Student: Which surface of the target, a DUF3717 domain-containing protein from Pseudomonadota, does this antibody Fv cover?

The target sequence: MNETVYSIEKIERAVNYWRGVEGPHDGVSLGETASRLANVYGNMIFTHEAVIAARDLDQALIGKIELAIKQQSLPLL

The starting binder: VH: EVQLVESGGGLVQPGGSLRLSCAASGYTFSIYIMHWVRQAPGKGLEWIGGIYPLNGKIIFSPKFKGRFTISADTSKNTAYLQMNSLRAEDTAVYYCARTQPYLPFAYWGQGTLVTVSS VL: DIQMTQSPSSLSASVGDRVTITCRASSSVNDRYLHWYQQKPGKAPKLLIYSASNLQSGVPSRFSGSRSGTDFTLTISSLQPEDFATYYCQQFERYSTFGQGTKVEIK

Backbone model:
């Protein structure tokens, strides 16, 4: 199978990773990457979808998800 | 700047139909859920449903089954609420709203009034 | 679906008072999906608090949100004349529902 999919759990972990990297943004808001990924997460919640195909995502965002996944091979902060 | 502008409200007789429009600007329309919310005069807020324009997926409040349809035209950055078989109880201000992360309605239009009366 | 019951339905208070509004969920709601709005007459609602306790940008710090069990609370620490409005909670676990609203009047 050649199609990359991301589980909603992976998307949530990617949101949390980028929240950490981008740091507190006035203490109440998300940075740019975390905000875009949180929107993807919210869309999956709204549509009741447990997975999303990479083809349905912005190409730049795919790179951000993959980076978060790679970095999570280290202890989670 | 995110802007939402509703239109298409007005006076309609019971049993009639009306299509409301929500014109959006200032963001990438296709990737944010667009919602419809109504408020009868002197009453609270009711969520009607929403659409994810990228794939056309619609989720309705269970209360609003059957008479209302939601759609979007990504080439026009516009969402629609089609209302059929209108009743006096459908008299309300109709808002469109867009979410931010975690699904709060961070952006609202100013609303369009629908009056269903003989 | 999850019903949100707001209390009180209305209240009167003086400028400077601490005001507390409660929404009770009929079943469990994750804090992430509980939000508070302010609505002034003739205007669209305005987001105040998202995810139970996070202050929306541009909202005065006298507004805060918290949770105890199934009860979610909006607090205005020192009521100002511009806070005269109706307040709504909203949950969005699967389908969205709003509380009935709380009208706050200045004495």
């Amino acid at each position: 199978m050649n199609e990359t999919v991301y589980s909603i759990e992976k998307i949530e972990r990617a949101v949390n990773y980028w929240r950490g990297v981008e740091g507190p943004h006035d203490g109440v808001s998300l940075g740019e990457t975390a905000s875009r990924l949180a929107n993807v997460y919210g869309n999956m919640i709204f549509t009741h979808e447990a997975v999303i195909a990479a083809r349905d995502l912005d190409q730049a965002l795919i790179g951000k998800i993959e980076l978060a996944i790679k970095q999570q091979s280290l202890p989670l902060l | 700047e995110v802007q939402l502008v509703e239109s298409g409200g007005g006076l309609v007789q019971p049993g009639g139909s009306l299509r409301l429009s929500c014109a959006a600007s200032g963001y990438t329309f296709s990737i944010y859920i667009m919602h419809w919310v109504r408020q009868a005069p002197g009453k609270g807020l009711e969520w009607i449903g929403g659409i994810y324009p990228l794939n056309g997926k619609i989720i309705f409040s269970p209360k609003f089954k059957g008479r209302f349809t939601i759609s979007a035209d990504t080439s026009k950055n516009t969402a629609y609420l089609q209302m059929n078989s209108l009743r006096a109880e459908d008299t309300a201000v109709y808002y469109c709203a867009r979410t931010q992360p975690y699904l709060p309605f961070a952006y609202w239009g100013q609303g369009t009034l629908v009056t269903v009366s003989s | 679906d999850i019903q949100m019951t707001q209390s009180p339905s209305s209240l009167s208070a003086s400028v400077g008072d601490r005001v507390t509004i409660t929404c009770r969920a009929s079943s469990s709601v994750n804090d992430r999906y509980l939000h508070w709005y302010q609505q002034k007459p003739g205007k669209a609602p305005k987001l105040l608090i998202y995810s139970a306790s996070n202050l929306q940008s541009g909202v005065p710090s006298r507004f805060s949100g918290s949770r105890s069990g199934t009860d979610f609370t909006l607090t205005i620490s020192s009521l100002q004349p511009e806070d005269f409005a109706t307040y709504y909670c909203q949950q969005f676990e699967r389908y969205s529902t709003f509380g009935q609203g709380t009208k706050v009047e200045i004495k």

Tutor: It covers a mostly helical patch and the loops beside it. Target Phe46 lies against heavy Ile33, heavy His35, heavy Ile59 and light Phe92, while target Asn39 and Asn43 hydrogen-bond to the backbone of heavy Ile31. All structures and binding effects here are computed, not measured. Residues marked heavy or light are the binder's, numbered sequentially along each chain; the others are the target's.

Student: Say we change heavy Ile33 to Val and heavy Pro101 to Asn. Gain, loss, or no real change?

Tutor: A large predicted gain, making this the running best. Heavy Val33 keeps the contacts with Asn43 and Phe46. Heavy Pro101 rests on Leu30 and Ala38, whereas the asparagine meets Leu30 and hydrogen-bonds to Ser35. That bond, impossible for proline's side chain, may help, though the substitutions aren't tested separately.

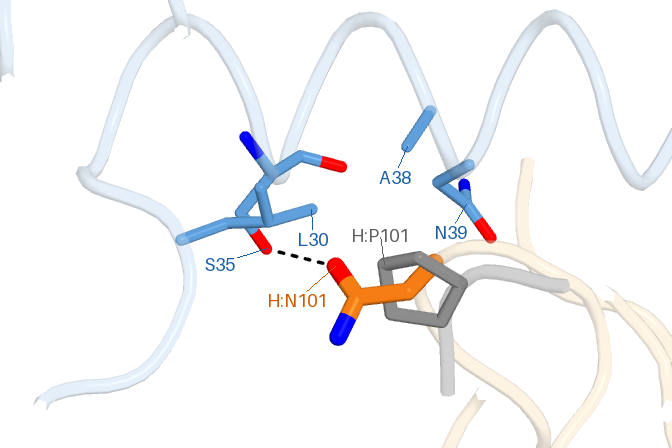
Heavy Pro101 to Asn near target Leu30, Ser35 and Ala38, with the old side chain gray, the new one orange and target residues blue. These views use one predicted model apiece and draw its polar contacts as dashes; the discussion ignores those that don't recur across predictions.

Student: With heavy Tyr52 to Val, heavy Tyr102 to Val and light Phe92 to Gln, does it hold on as well?

Tutor: No, it is predicted to hold less well. Heavy Val52 keeps Phe46 but loses Asn43 and Thr47, heavy Val102 trades Ala38 and Tyr41 for Gly42, and light Gln92 loses Phe46. The rings probably cover this surface better.

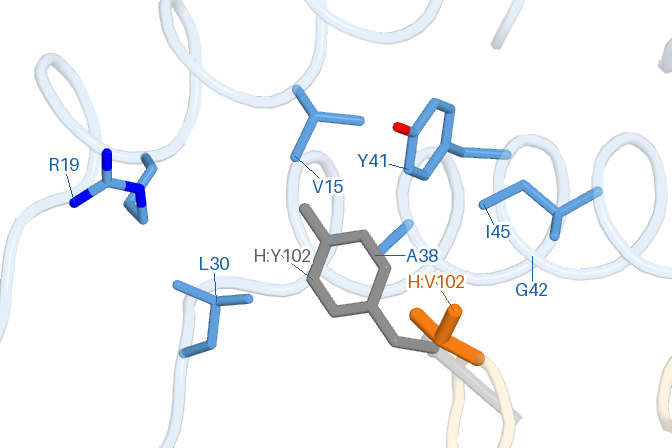
Heavy Tyr102 to Val near target Ala38, Tyr41 and Gly42.

Student: True or false: with heavy Val33 to Ile and heavy Tyr52 to Phe, it binds less well than the running best.

Tutor: True, predicted binding is far weaker. Both original residues touch Asn43 and Phe46, but the mutant has no reliable placement, so contacts can't explain the loss.

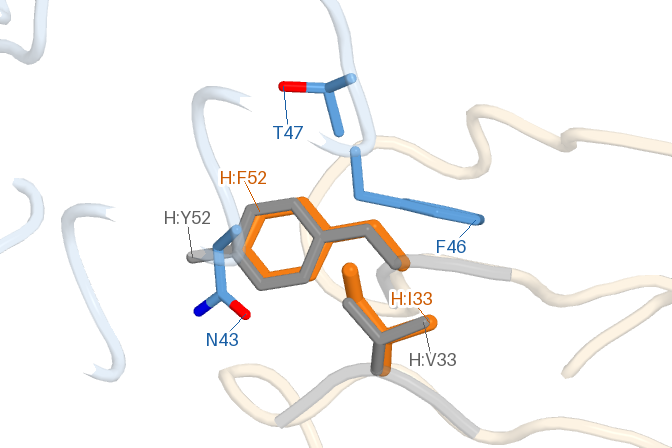
Heavy Tyr52 to Phe and heavy Val33 to Ile, overlaid on the earlier pose near target Asn43, Phe46 and Thr47.

Student: Would heavy Tyr32 to Gln and heavy Tyr102 to Trp improve it?

Tutor: Probably not; it looks far worse. Heavy Tyr32 normally covers Asn39, and heavy Tyr102 covers Ala38 and Tyr41. Tryptophan might crowd that spot, but how this mutant sits is uncertain.

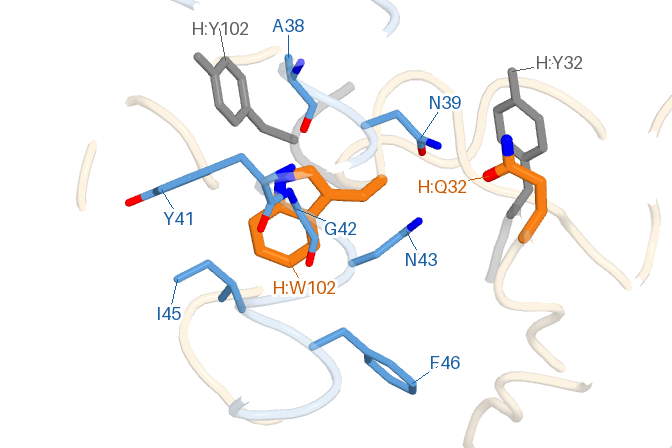
Heavy Tyr102 to Trp and heavy Tyr32 to Gln, overlaid on the earlier pose near target Ala38, Asn39 and Tyr41.

Student: Do heavy Ile31 to Thr, heavy Thr99 to Ser and heavy Pro104 to Ala strengthen or weaken binding?

Tutor: They are predicted to strengthen it, and all carry forward. Heavy Thr31 keeps the backbone bonds to Asn39 and Asn43, heavy Ser99 still grazes Asn39, and heavy position 104 has no stable contact either way. Light Leu55 now reaches Val28, but the contacts explain little.

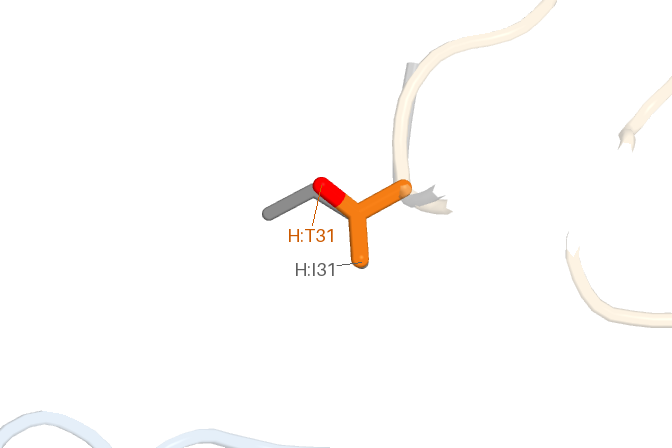
Heavy Ile31 to Thr, with no target residue close enough to draw.

Student: Take heavy Gln100 to Leu, light Tyr33 to Phe and light Ser53 to Ala. Gain, loss, or neither?

Tutor: No real change is predicted, so the running best stays. Heavy Leu100 sits more fully against Asn39, light Phe33 adds Tyr41 to its Ile45 contact, and light Ala53 loses a faint touch on Val28. Extra contact need not mean improvement.

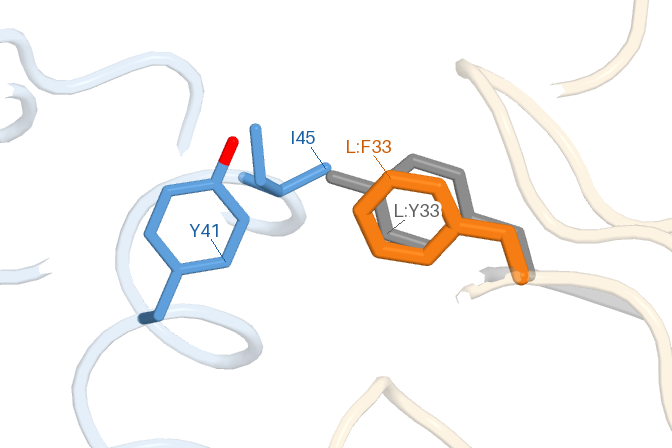
Light Tyr33 to Phe near target Tyr41 and Ile45.

Student: Does a mutant with heavy Ile59 to Trp and light Tyr50 to Asn keep its grip?

Tutor: No, its modelled grip is far weaker. Heavy Trp59 stays on Phe46, bonds to its backbone and reaches His48. However, light Asn50 loses the tyrosine's packing and hydrogen bond with Leu30, which may outweigh those additions.

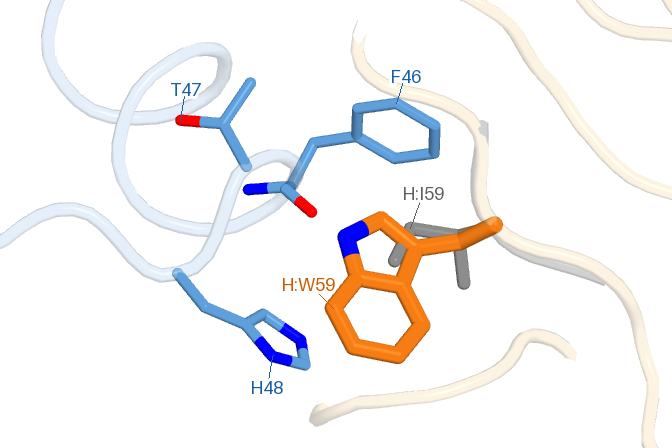
Heavy Ile59 to Trp near target Phe46, Thr47 and His48.

Student: True or false: heavy Tyr32 to Gln, heavy Gly50 to Val and light Tyr33 to Met weaken binding.

Tutor: True, and greatly, in the prediction. Heavy Gln32 only skims Asn39 and Arg36, heavy Val50 still just brushes Phe46, and light Met33 adds Gly42. The binder shifts, and heavy Thr31 swaps its backbone bonds to Asn39 and Asn43 for a bond to Asp58, apparently a poor exchange.

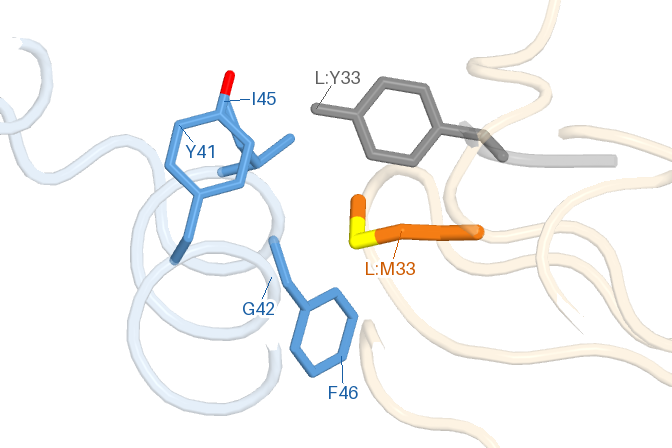
Light Tyr33 to Met near target Tyr41, Gly42 and Ile45.

Student: Would heavy Thr31 to Ile, heavy Val33 to Ile, heavy Ile58 to Thr and heavy Asn101 to Pro make it better?

Tutor: Probably not; it looks much worse. The first three positions show no change in contacts. Heavy Pro101 returns to Leu30 and Ala38 without the Ser35 bond, and light Tyr50 moves from Leu30 to Val28. Proline is a plausible culprit, though not isolated.

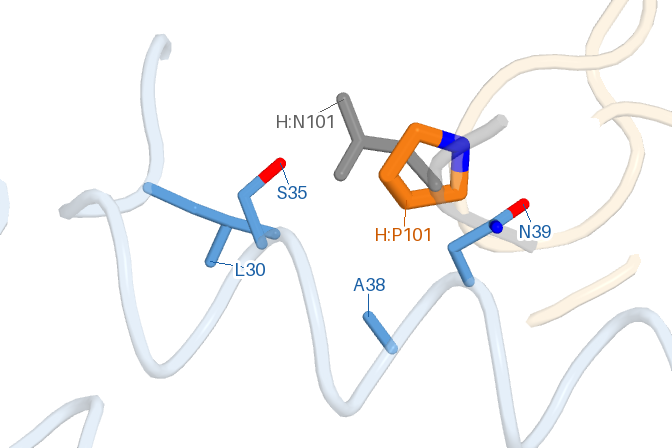
Heavy Asn101 to Pro near target Leu30, Ser35 and Ala38.

Student: Are heavy Leu54 to Ile and heavy Leu103 to His expected to strengthen or weaken binding?

Tutor: They are expected to weaken it sharply. Heavy Ile54 stays on Asp56. Heavy His103 keeps Gly42, Ile45 and Phe46 and even bonds to the Gly42 backbone, but heavy Tyr52 loses Phe46 and light Tyr33 loses Ile45. A polar ring may suit this greasy patch poorly.

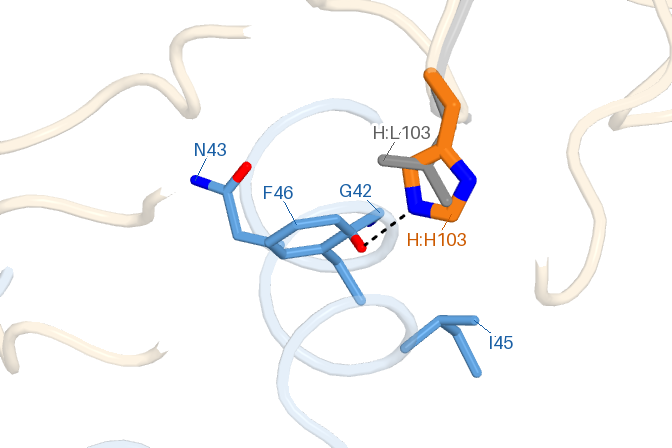
Heavy Leu103 to His near target Gly42, Ile45 and Phe46.

Student: Say we change heavy Ile59 to Phe and light Arg32 to Lys. Gain, loss, or no real change?

Tutor: No real change in computed binding, and neither is kept. Heavy Phe59 extends from Phe46 to Thr47 and His48. Light Lys32 preserves arginine's salt bridge to Glu12 but loses its bond and packing with Tyr41. The effects may cancel, or both be small.

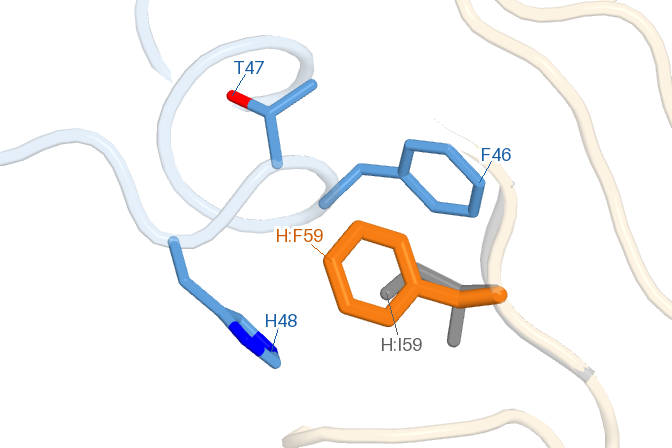
Heavy Ile59 to Phe near target Phe46, Thr47 and His48.

Student: With heavy Gly50 to Arg, heavy Asn101 to Arg, light Arg32 to Ser and light Tyr33 to Arg, does it hold as well?

Tutor: No, it is predicted to hold far less well, and no dependable structure emerges. The original partners of Ser35 and Glu12 are gone, and long charged side chains may fit badly near Ile45 and Phe46.

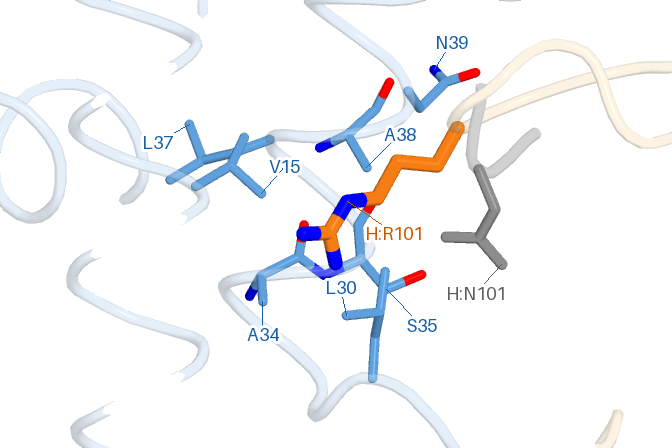
Heavy Asn101 to Arg, overlaid on the earlier pose near target Leu30, Ser35 and Ala38.

Student: True or false: heavy Ile51 to Met and heavy Tyr102 to Ile leave it behind the running best.

Tutor: False; predicted binding is about equal, and the running best stands. Heavy Met51 still grazes Phe46, and heavy Ile102 covers Ala38 and Tyr41 as tyrosine does, suggesting a ring is dispensable there.

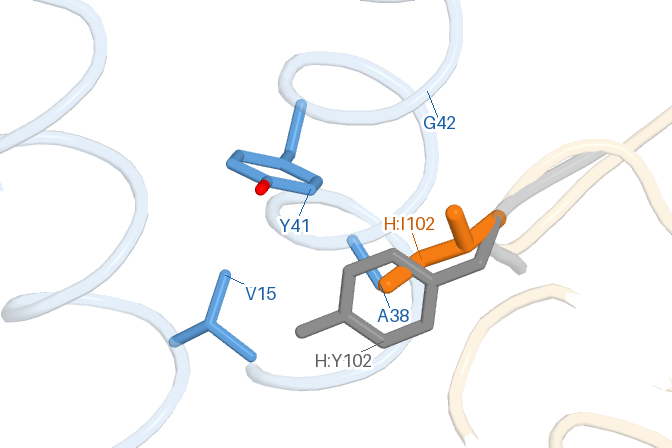
Heavy Tyr102 to Ile near target Ala38 and Tyr41.

Student: Would heavy Tyr102 to Thr and heavy Leu103 to Met help?

Tutor: Probably not; the mutant looks worse. Heavy Thr102 gains a backbone bond with Ala38 and touches Gly42 but loses Tyr41, as valine does. Heavy Met103 loses Ile45. Hydrophobic coverage seems worth more than the added bond.

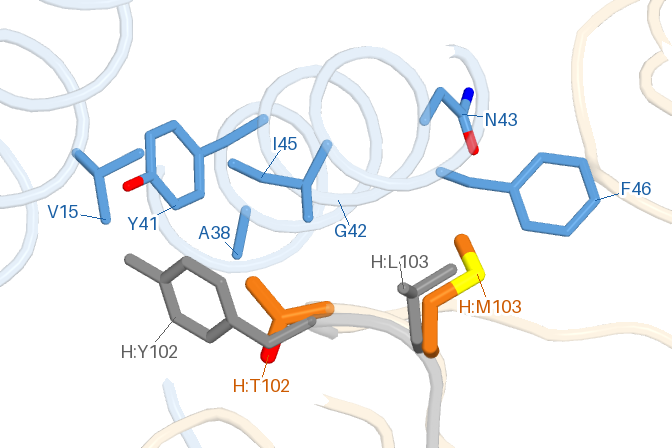
Heavy Tyr102 to Thr and heavy Leu103 to Met near target Ala38, Tyr41 and Ile45.

Student: Do heavy Gly50 to Tyr, heavy Asn55 to Ser, heavy Leu103 to Tyr and light Arg32 to Lys strengthen or weaken binding?

Tutor: They are predicted to weaken it greatly, with no trustworthy pose to inspect. Heavy Asn55 normally bonds to Glu49, while heavy Gly50 and heavy Leu103 both border Phe46, where tyrosines may be too bulky.

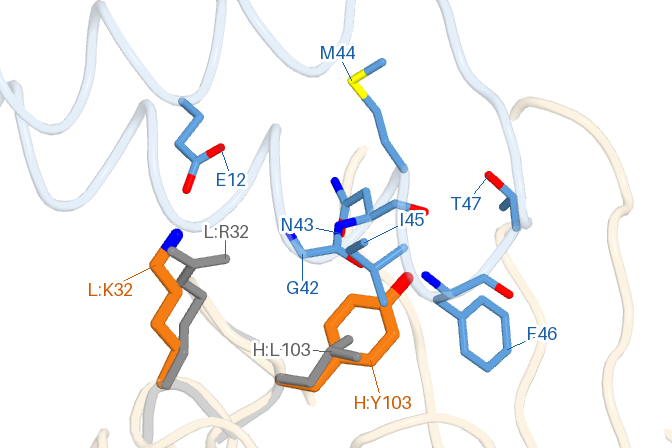
Heavy Leu103 to Tyr and light Arg32 to Lys, overlaid on the earlier pose near target Glu12, Ile45 and Phe46.

Student: Take light Tyr33 to Phe, light Asn54 to Gly, light Tyr95 to Gly and light Ser96 to Ala. Gain, loss, or neither?

Tutor: A predicted gain, giving a new running best. Light Phe33 again adds Tyr41, light Gly54 brushes Ser29 as well as Val28, and the other two have no lasting contact before or after. Heavy Asn101 and heavy Tyr102 now meet Leu30, so the loops may settle better. Light Phe33 also appears in a neutral mutant, so it can't simply take the credit.

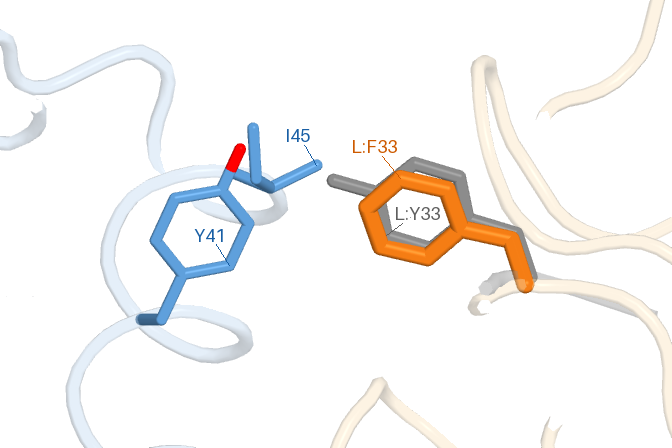
Light Tyr33 to Phe beside target Tyr41 and Ile45.

Student: Does it hold as well with heavy Thr31 to Ile, heavy Asn101 to Pro and heavy Ala104 to Pro?

Tutor: No, modelled binding falls steeply. Heavy Ile31 keeps the backbone bonds and heavy Pro104 stays off the target. Heavy Pro101 touches Ser35 and Ala38 without a hydrogen bond, and light Tyr50 again loses Leu30, adding to the suspicion of that proline.

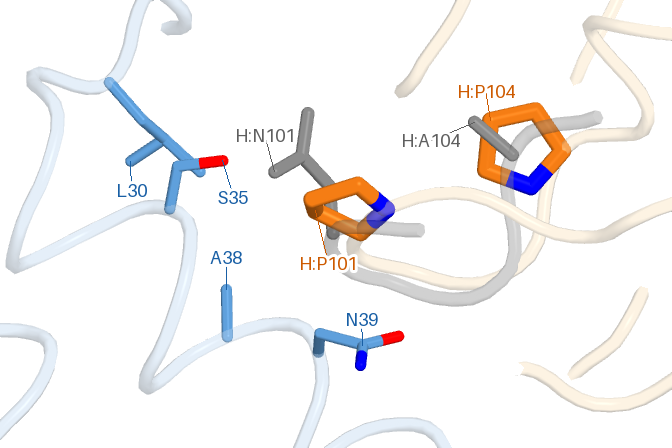
Heavy Asn101 to Pro and heavy Ala104 to Pro, with target Leu30, Ser35 and Ala38.

Student: True or false: with heavy Ile59 to Leu, light Arg32 to His and light Tyr50 to Trp, it binds less well.

Tutor: True, it is predicted to bind less well. Heavy Leu59 stays on Phe46. Light His32 reduces the Glu12 salt bridge to a hydrogen bond and loses Tyr41, while light Trp50 touches Leu30 without bonding to its backbone. Those polar losses probably matter.

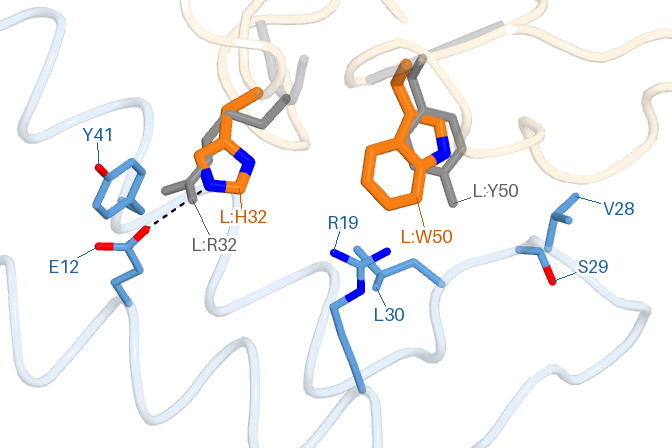
Light Tyr50 to Trp and light Arg32 to His near target Glu12, Leu30 and Tyr41.

Student: Which design comes out best overall?

Tutor: The one combining heavy Thr31, Val33, Ser99, Asn101 and Ala104 with light Phe33, Gly54, Gly95 and Ala96. It is predicted to bind far better than the start, with a confidently modelled interface.

Its sequence: VH: EVQLVESGGGLVQPGGSLRLSCAASGYTFSTYVMHWVRQAPGKGLEWIGGIYPLNGKIIFSPKFKGRFTISADTSKNTAYLQMNSLRAEDTAVYYCARSQNYLAFAYWGQGTLVTVSS VL: DIQMTQSPSSLSASVGDRVTITCRASSSVNDRFLHWYQQKPGKAPKLLIYSASGLQSGVPSRFSGSRSGTDFTLTISSLQPEDFATYYCQQFERGATFGQGTKVEIK

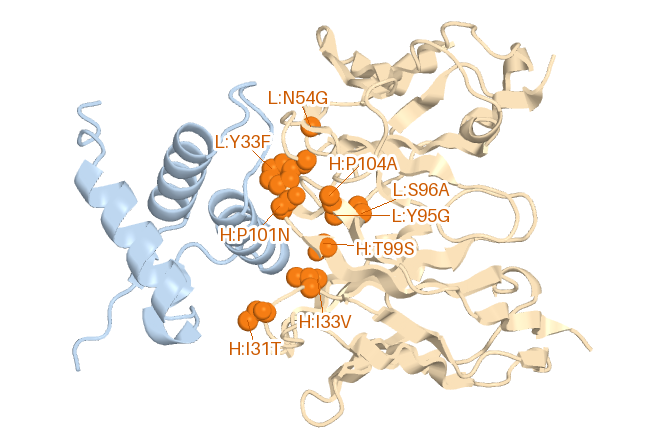
The final complex, target pale blue and binder pale orange, with side chains that differ from the start as orange spheres.

Student: So what does this target want from a binder?

Tutor: The predictions favor a snug, largely hydrophobic surround for target Ile45 and Phe46, built from heavy Val33, His35, Tyr52, Ile59 and Leu103 and light Phe33 and Phe92. Heavy position 102 seems to need enough hydrophobic bulk to reach Tyr41, as tyrosine and isoleucine have.

Around that core, they favor well-placed polar partners: the heavy Thr31 backbone for Asn39 and Asn43, the small amide of heavy Asn101 for Ser35, light Tyr50 for the Leu30 backbone, and a positive charge at light position 32 for Glu12.

They disfavor proline at heavy 101, polar rings at heavy 103, enlarging heavy Gly50, and trading heavy Tyr32 for glutamine, though each warning rests on substitutions made in combination.